The target was a PadR-type transcription regulator (a PadR N-terminal domain-containing protein) from a Candidatus Bathyarchaeota archaeon, possibly just one domain of it.

Target sequence: MASVGAAGNSGVSKMKREFIERIVTSFLDVIVMAHFRDKSFSGYDVLTFVQKQHGLLLSPGTVYSRLYSMEREGLIKLVARRGKKRVYRLTDLGRLMVDVATSMDEIKAFIIKIFEQ

The site was mostly helical, taking in target residues D29, V30, M33, E73, D92, L93, L96, M97, D99, V100, A101, S103, D105 and E106, with R37, D38, L75 and M104 in loops. The binder was a 124-residue nanobody, numbered sequentially rather than by an antibody scheme.

Starting nanobody: QVQLQESGGGLVQTGGSLRLSCKASGRTSGIAAYAWSRQAPGKQREFVASIYTTLGSPYYSGSVKGRFTVSRDNAKETVYLQMNDLKPEDSAVYYCAALYGFSLPPGGEGRVYWGRGTQVTVSS

Modelled complex:
Amino acid sequence: MASVGAAGNSGVSKMKREFIERIVTSFLDVIVMAHFRDKSFSGYDVLTFVQKQHGLLLSPGTVYSRLYSMEREGLIKLVARRGKKRVYRLTDLGRLMVDVATSMDEIKAFIIKIFEQ
Amino acid sequence: QVQLQESGGGLVQTGGSLRLSCKASGRTSGIAAYAWSRQAPGKQREFVASIYTTLGSPYYSGSVKGRFTVSRDNAKETVYLQMNDLKPEDSAVYYCAALYGFSLPPGGEGRVYWGRGTQVTVSS
Repeated sequence: MASVGAAGNSGVSKMKREFIERIVTSFLDVIVMAHFRDKSFSGYDVLTFVQKQHGLLLSPGTVYSRLYSMEREGLIKLVARRGKKRVYRLTDLGRLMVDVATSMDEIKAFIIKIFEQ
Repeated sequence: QVQLQESGGGLVQTGGSLRLSCKASGRTSGIAAYAWSRQAPGKQREFVASIYTTLGSPYYSGSVKGRFTVSRDNAKETVYLQMNDLKPEDSAVYYCAALYGFSLPPGGEGRVYWGRGTQVTVSS
């Protein structure tokens, strides 16, 4: 819908979407490792998952840059190449990090508290 | 550099109990959490339990929740894993880990340090 209205609802919806995007982008490494914990994945699989799960169209450059950084940090490793397509899996370090991070009830409670009225 | 020594592994019958210990020595300041992971033959190392040094709050994988208890003696720099109601699928080498943080530290410093492991074997 291409309506021009008061800044109220449109501004609030834009602010919520921008905040959700910042959270997803800030936690992208944890989000990727949690979803793909036990399976191989590519940058395309990450883009598709984020779009389906969160309704966000992240740029391919953002995703690929983050995956290169995660590989450099030892969180994921390259397990196959199909042409220019890179296929990854988590390392032992990556699995430990995501399991510890996602088991923290204090972080979950903190995020919920931000959004509770 | 921190050094971690696990002990307390062994052979136990299904339904039995074991208590693992992990003694930390060397550079223990700055450790944010201790964790237990395990690795069975032909499988990837998997998270078992963790405990934060500041809050002392424990966290568990779903496969061990309700059966295993992690605890820490702050004064002794020792972490324990009490394992009850053991099952054959719990058979593995159990590793203690010290975590300094989730962010990659500068200058090539290690983010995580692992112990050498202790074998736990649960017979049918």

All structures and binding outcomes here were computed, not measured. Each design was built on, and compared with, the best one so far, called the template.

## Design 1: Y52A+L99H

Y52 sat in the nanobody's CDR2 and L99 in CDR3. Neither had known contacts, because the starting nanobody could not be placed reliably on the target. By the model, the pair made it less likely to bind. The position remained uncertain, so neither removing an aromatic ring nor adding a polar histidine could be singled out.

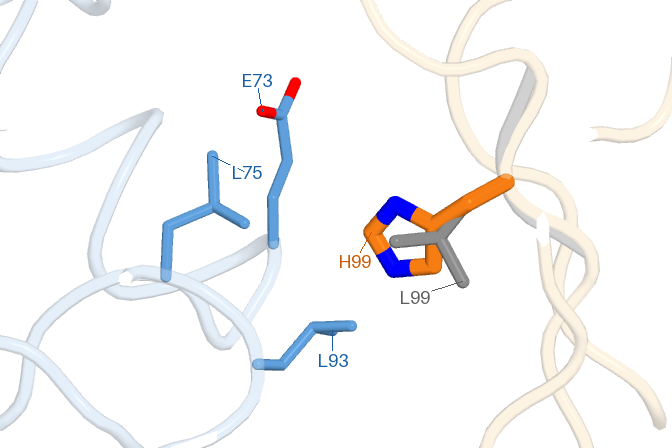
L99H near target E73, L75 and L93, with the old binder laid onto the new pose and, as in every close-up, the old side chain gray, the new one orange and target residues blue. Only one of the repeated predictions is pictured each time, with dashes for its possible hydrogen bonds; the text goes by what most predictions agree on, which may be fewer bonds.

## Design 2: L99K+F102W

Both edits fell in CDR3, where the old residues had no established partners. This design was also predicted to be less likely to bind, and it found no dependable pose. Charge at 99 or bulk at 102 could have been the problem.

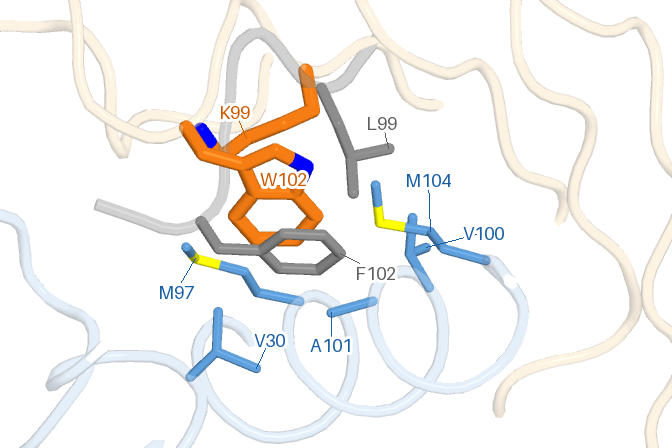
L99K+F102W near target V30, M97, V100, A101 and M104, with the old binder laid onto the new pose.

## Design 3: F102G

The side chain of CDR3's F102, whose contacts were still unknown, was removed altogether. The model rated binding less likely. No clear pose emerged, but this single edit suggested the phenylalanine was useful, perhaps as hydrophobic surface or as a restraint on the loop.

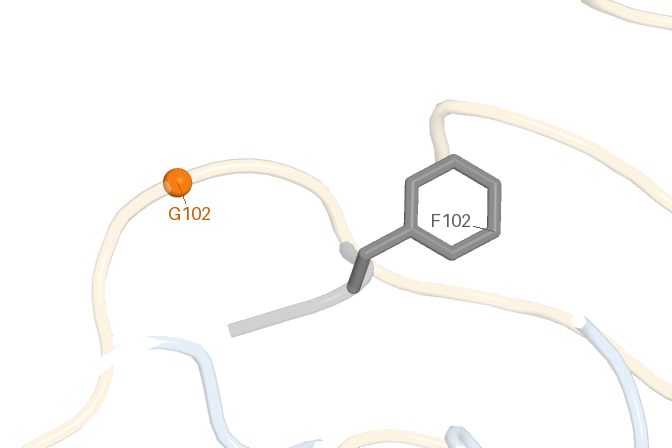
F102G with the old binder laid onto the new pose and no target residue close enough to draw.

## Design 4: G108E

G108, another CDR3 residue without known partners, became an acidic glutamate. The computed likelihood of binding fell. The nanobody again could not be placed with confidence, leaving no contacts to explain the result.

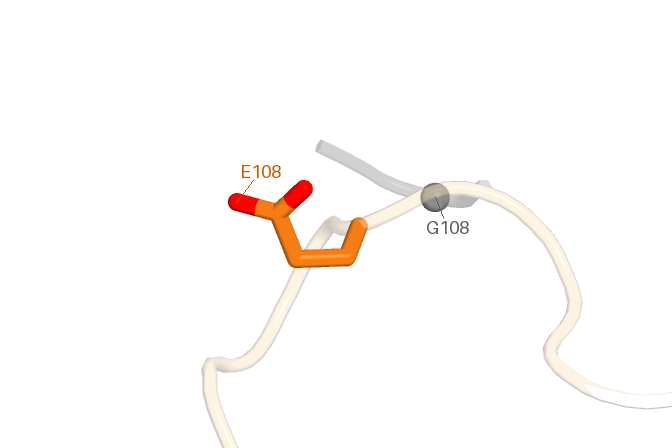
G108E with the old binder laid onto the new pose and no target residue within drawing range.

## Design 5: Y59S+L99Y

This design took a ring away from CDR2 and added one to CDR3, at positions whose contacts were unresolved. It came out less likely to bind, by the model. Its pose was too uncertain to interpret, and the starting sequence remained the template.

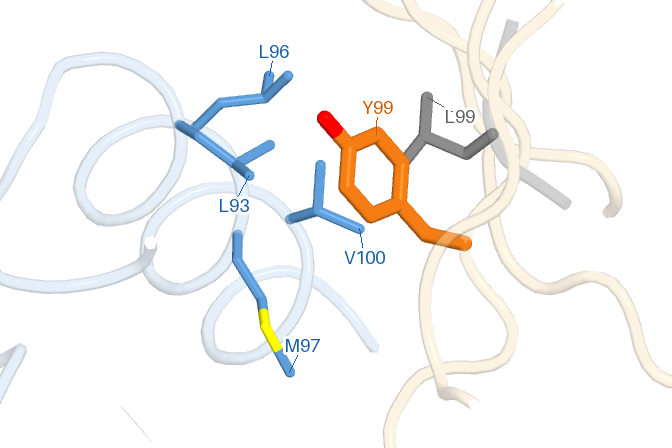
L99Y with target L93, L96, M97 and V100.

## Design 6: A33V+Y52F

A33 in CDR1 gained bulk and Y52 in CDR2 lost its hydroxyl; neither had assignable contacts beforehand. The model judged this design more likely to bind, and it became the template.

There was now a pose to read. F52 lay against target V100 and M104, while V33 made no consistent contact. Phenylalanine plausibly suited those nonpolar partners because it had no hydroxyl to bury. V33 might have helped shape the loops, though, and the edits were never separated.

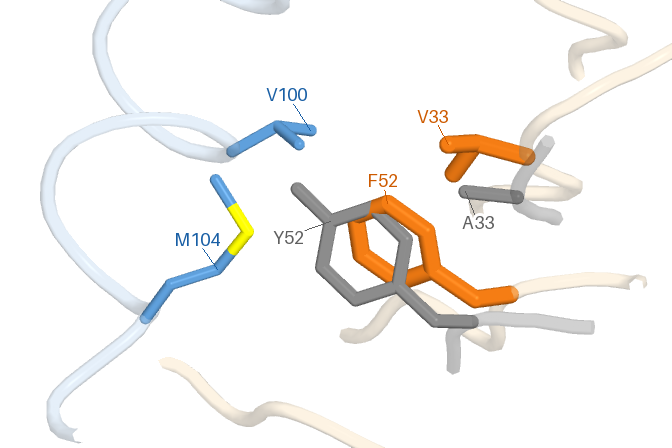
A33V+Y52F with target V100 and M104.

## Design 7: Y59W

In the new template, CDR2's Y59 rested on target S103, M104 and E106 and hydrogen-bonded to E106. With tryptophan there, the nanobody was much less likely to bind, by the model, and lost its defined pose.

Tryptophan is aromatic too, but it is larger and holds its hydrogen-bond donor in a different place. The site probably depended on tyrosine's particular geometry, with a ring for packing and a hydroxyl at the tip.

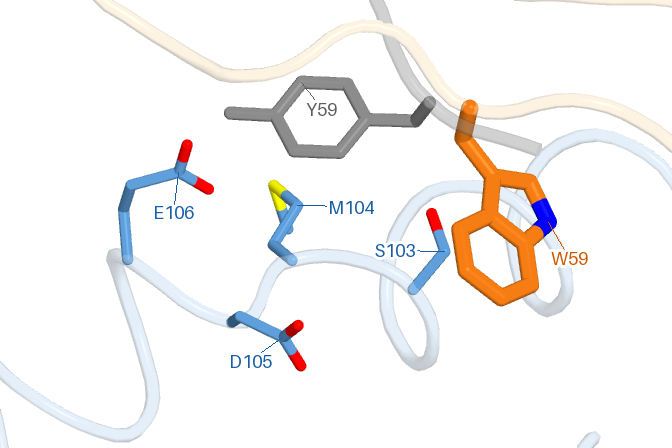
Y59W with target S103, M104, D105 and E106.

## Design 8: F102M

F102 in CDR3 had been touching target M97 and A101. Swapping it for methionine left the nanobody about as likely to bind, by the model, and the template kept its phenylalanine.

M102 contacted target M97 and V100, while the nanobody's R111 came away from M97. Taken with the earlier glycine result, this suggested that a sizeable hydrophobic side chain mattered more here than a ring.

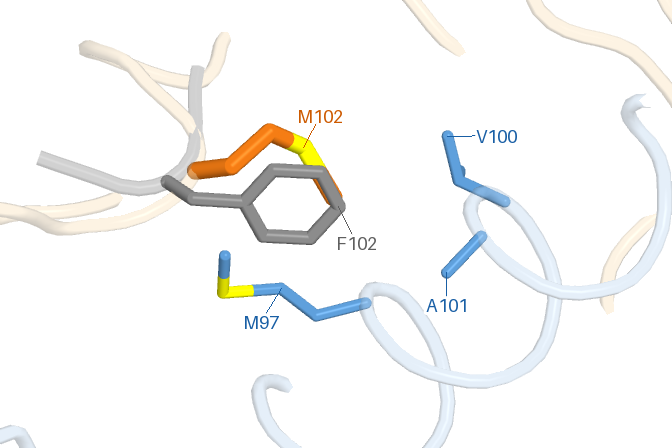
F102M with target M97, V100 and A101.

## Design 9: F52M+Y59R

These CDR2 edits replaced F52, which covered target V100 and M104, and Y59, which met S103, M104 and E106. Binding was predicted to be less likely, and the pose became unreliable.

Arginine might seem a natural partner for the target's acidic E106, but it could not reproduce tyrosine's rigid ring. Methionine might also have fitted less well at 52, so the cause stayed open.

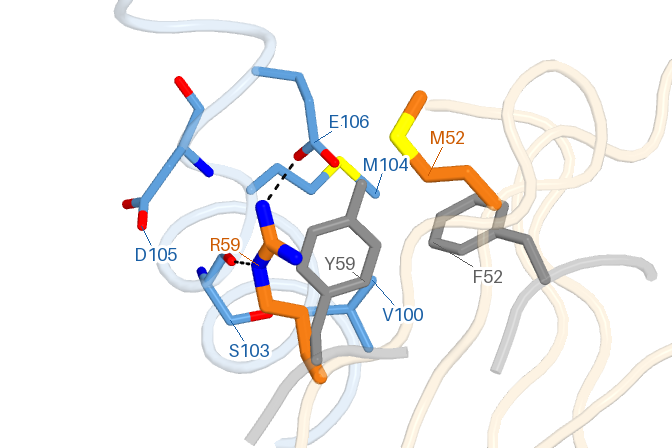
F52M+Y59R with target V100, S103, M104, D105 and E106.

## Design 10: R111N

R111 in CDR3 formed a salt bridge with target E73 and leaned on L93 and M97. The asparagine version was less likely to bind, according to the model.

N111 had no lasting contact with the target, and framework Q44 also lost its packing against target R95. Asparagine was probably too short to reach the hydrophobic residues, and it lacked the charge to pair with E73.

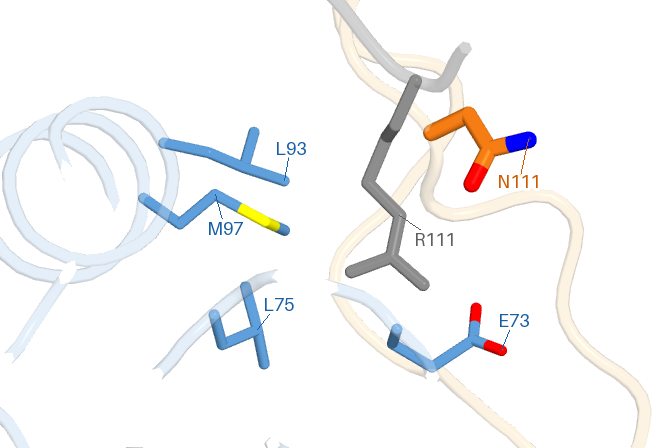
R111N with target E73, L75, L93 and M97.

## Design 11: Y59K+F102Y

Lysine replaced Y59, the partner of target S103, M104 and E106, and a hydroxyl was added to F102, which sat on M97 and A101. The model found this design far less likely to bind and could not settle on a pose.

Either edit could have done it. Lysine gave up the tyrosine's ring and geometry, while Y102 would have brought a polar group to a nonpolar patch.

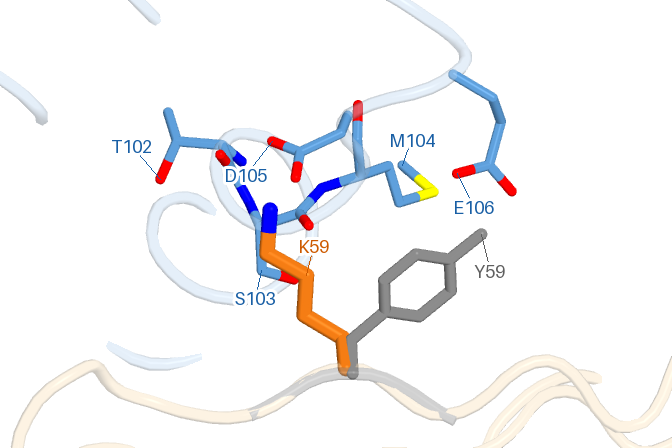
Y59K with target T102, S103, M104, D105 and E106, the variant laid onto the earlier design's pose.

## Design 12: L99R+V112N

In CDR3, L99 contacted target M97 and V112 contacted target L93. Changing both made the nanobody much less likely to bind, by the model, and no trustworthy pose remained.

Charged and polar groups pay a price for leaving water, and leucine and methionine offer little in return. That probably explained the drop, although each edit's share was unknown.

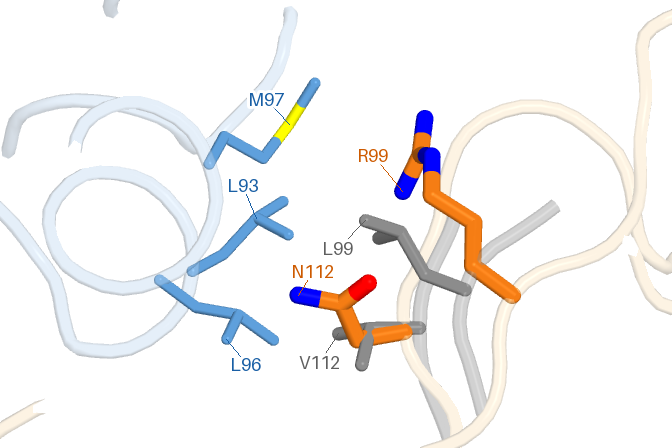
L99R+V112N with target L93, L96 and M97, the variant laid onto the earlier design's pose.

## Design 13: G110A

This edit added a methyl group to G110, a CDR3 residue with no regular target contact. By the model, the design was far more likely to bind, and it took over as the template.

A110 packed against target L93, and contacts shifted elsewhere. The nanobody's L104 reached target M97, its P105 reached E73, and framework R45 gained a backbone hydrogen bond to R37. Meanwhile Q44 lost its hydrogen bond and packing with target R95, and R111 left L93. The methyl probably filled a small hydrophobic gap, and since alanine is less flexible than glycine, it may also have steadied the loop.

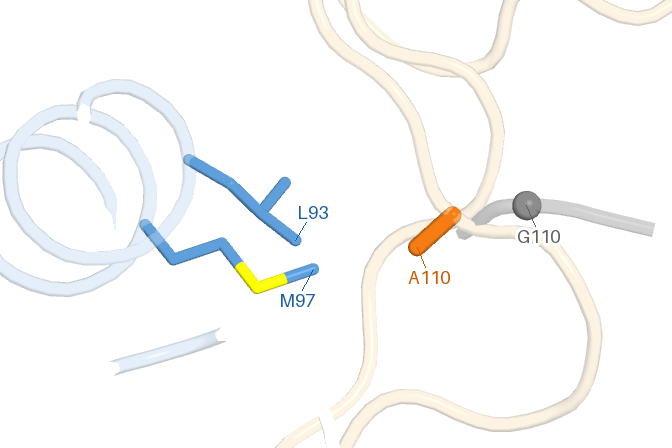
G110A with target L93 and M97.

## Design 14: Y59R+A97E

Y59 still held its contacts with target S103, M104 and E106, while the nanobody's A97, at the base of CDR3, only grazed target L96. With both replaced, the predicted likelihood of binding dropped sharply and the pose was no longer clear.

Losing the tyrosine may have been enough. Glutamate would also have put a charge near a target leucine, in a spot that may have had little room.

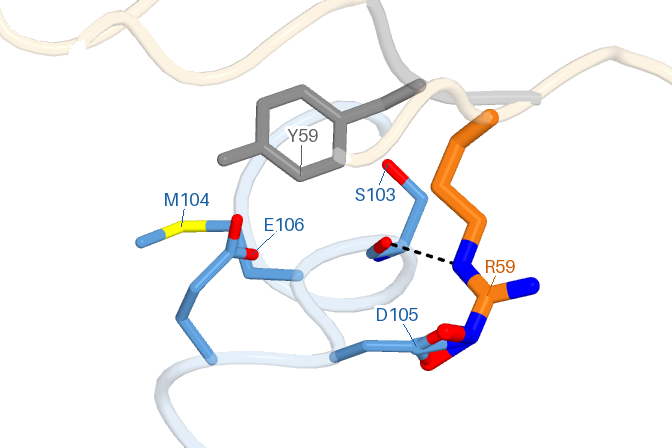
Y59R with target S103, M104, D105 and E106.

## Design 15: Y59Q+G101I

Here glutamine replaced Y59 at its target S103, M104 and E106 patch, and isoleucine replaced CDR3's G101, which just brushed target M97. The model considered the result far less likely to bind and gave it no firm placement.

Glutamine can donate a hydrogen bond but has no ring to pack. Isoleucine might separately have crowded the interface or blocked a backbone shape that glycine allowed.

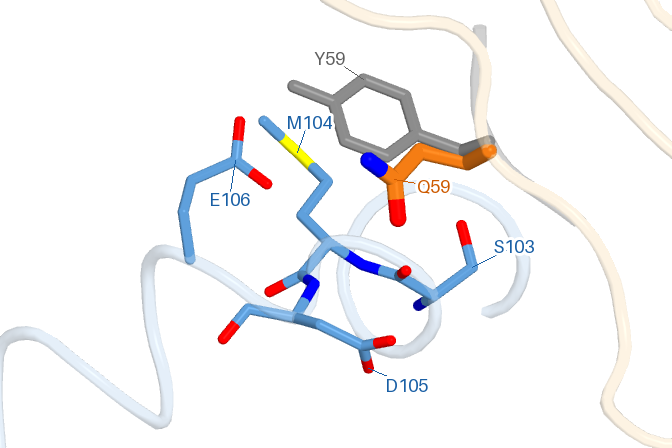
Y59Q with target S103, M104, D105 and E106, the variant laid onto the earlier design's pose.

## Design 16: T54S+G108S

T54 in CDR2 and G108 in CDR3 both became serine; neither had been in steady contact with the target. This design was more likely to bind, by the model, and both edits entered the template.

Neither serine made a persistent contact, so the interface did not explain the gain. An effect on loop shape was possible, but could not be assigned to either edit.

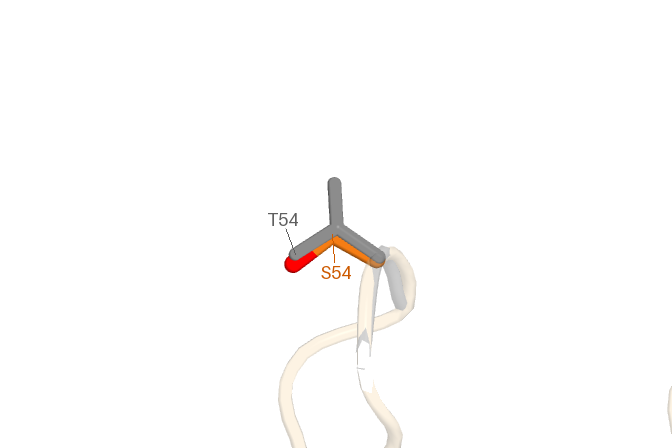
T54S, with no target residue near enough to draw.

## Design 17: P105T+V112K

In CDR3, P105 lay against target E73, and V112 now touched target D92, L93 and L96. The edited nanobody was much less likely to bind in the model's view, and its pose could not be pinned down.

Lysine could in principle have paired with target D92, but it would also have carried a charge toward the leucines. Removing the proline may have loosened the loop as well.

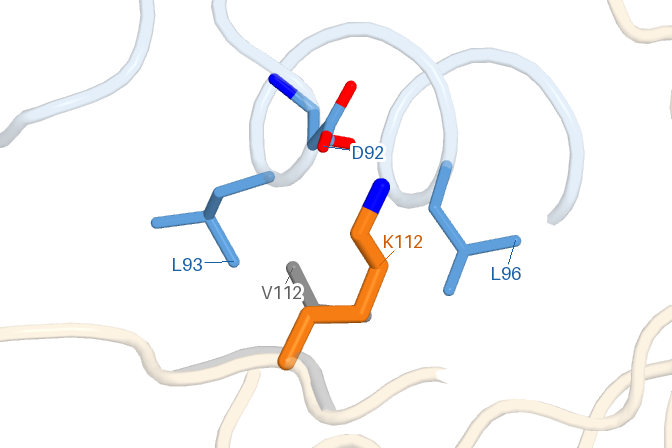
V112K with target D92, L93 and L96, the variant laid onto the earlier design's pose.

## What the target wanted

The best overall was design 16, carrying A33V+Y52F+T54S+G108S+G110A. It was far more likely to bind than the start, by the model, although its predicted interface was only moderately certain.

Final nanobody: QVQLQESGGGLVQTGGSLRLSCKASGRTSGIAVYAWSRQAPGKQREFVASIFTSLGSPYYSGSVKGRFTVSRDNAKETVYLQMNDLKPEDSAVYYCAALYGFSLPPGSEARVYWGRGTQVTVSS

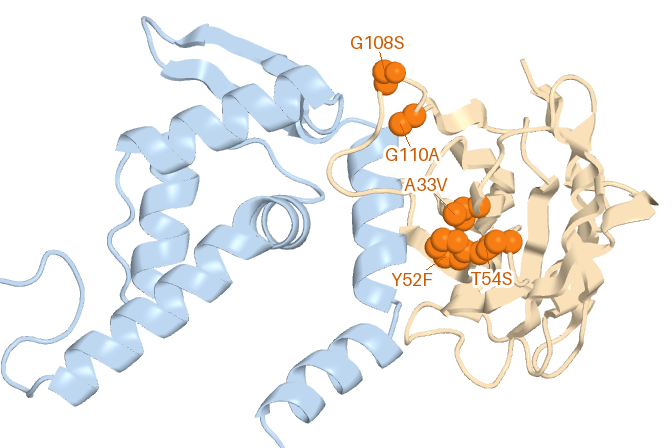
The whole final complex, with the target pale blue, the binder pale orange and side chains that differ from the start as orange spheres.

The predictions favored hydrophobic cover along the target's L93, L96, M97, V100, A101 and M104. From CDR3, F102 spanned target M97, V100, A101 and M104, L104 met M97, A110 met L93, and V112 sat on D92, L93 and L96. P105 and P106 lay against target E73, with P106 also reaching L75 and M97. Position 110 did better with alanine than glycine, and 102 accepted phenylalanine or methionine.

In CDR2, the model favored F52 against target V100 and M104, though it arrived together with V33, and tyrosine at 59 for packing and a hydrogen bond to target E106. The framework added contacts that no edit probed directly: Q44 with target D38, R45 with R37, F47 with D99 and S103, and a salt bridge from K65 to D105. Arginine beat asparagine at 111 in an earlier template, although it was not among the final contacts.

The predictions argued against replacing Y59, stripping the side chain from 102, or putting glutamate at 108. They also disfavored polar or charged residues at nanobody positions 99 and 112, though only in paired edits. Overall, they favored nonpolar side chains against the target's hydrophobic stretch and a tyrosine at its acidic edge.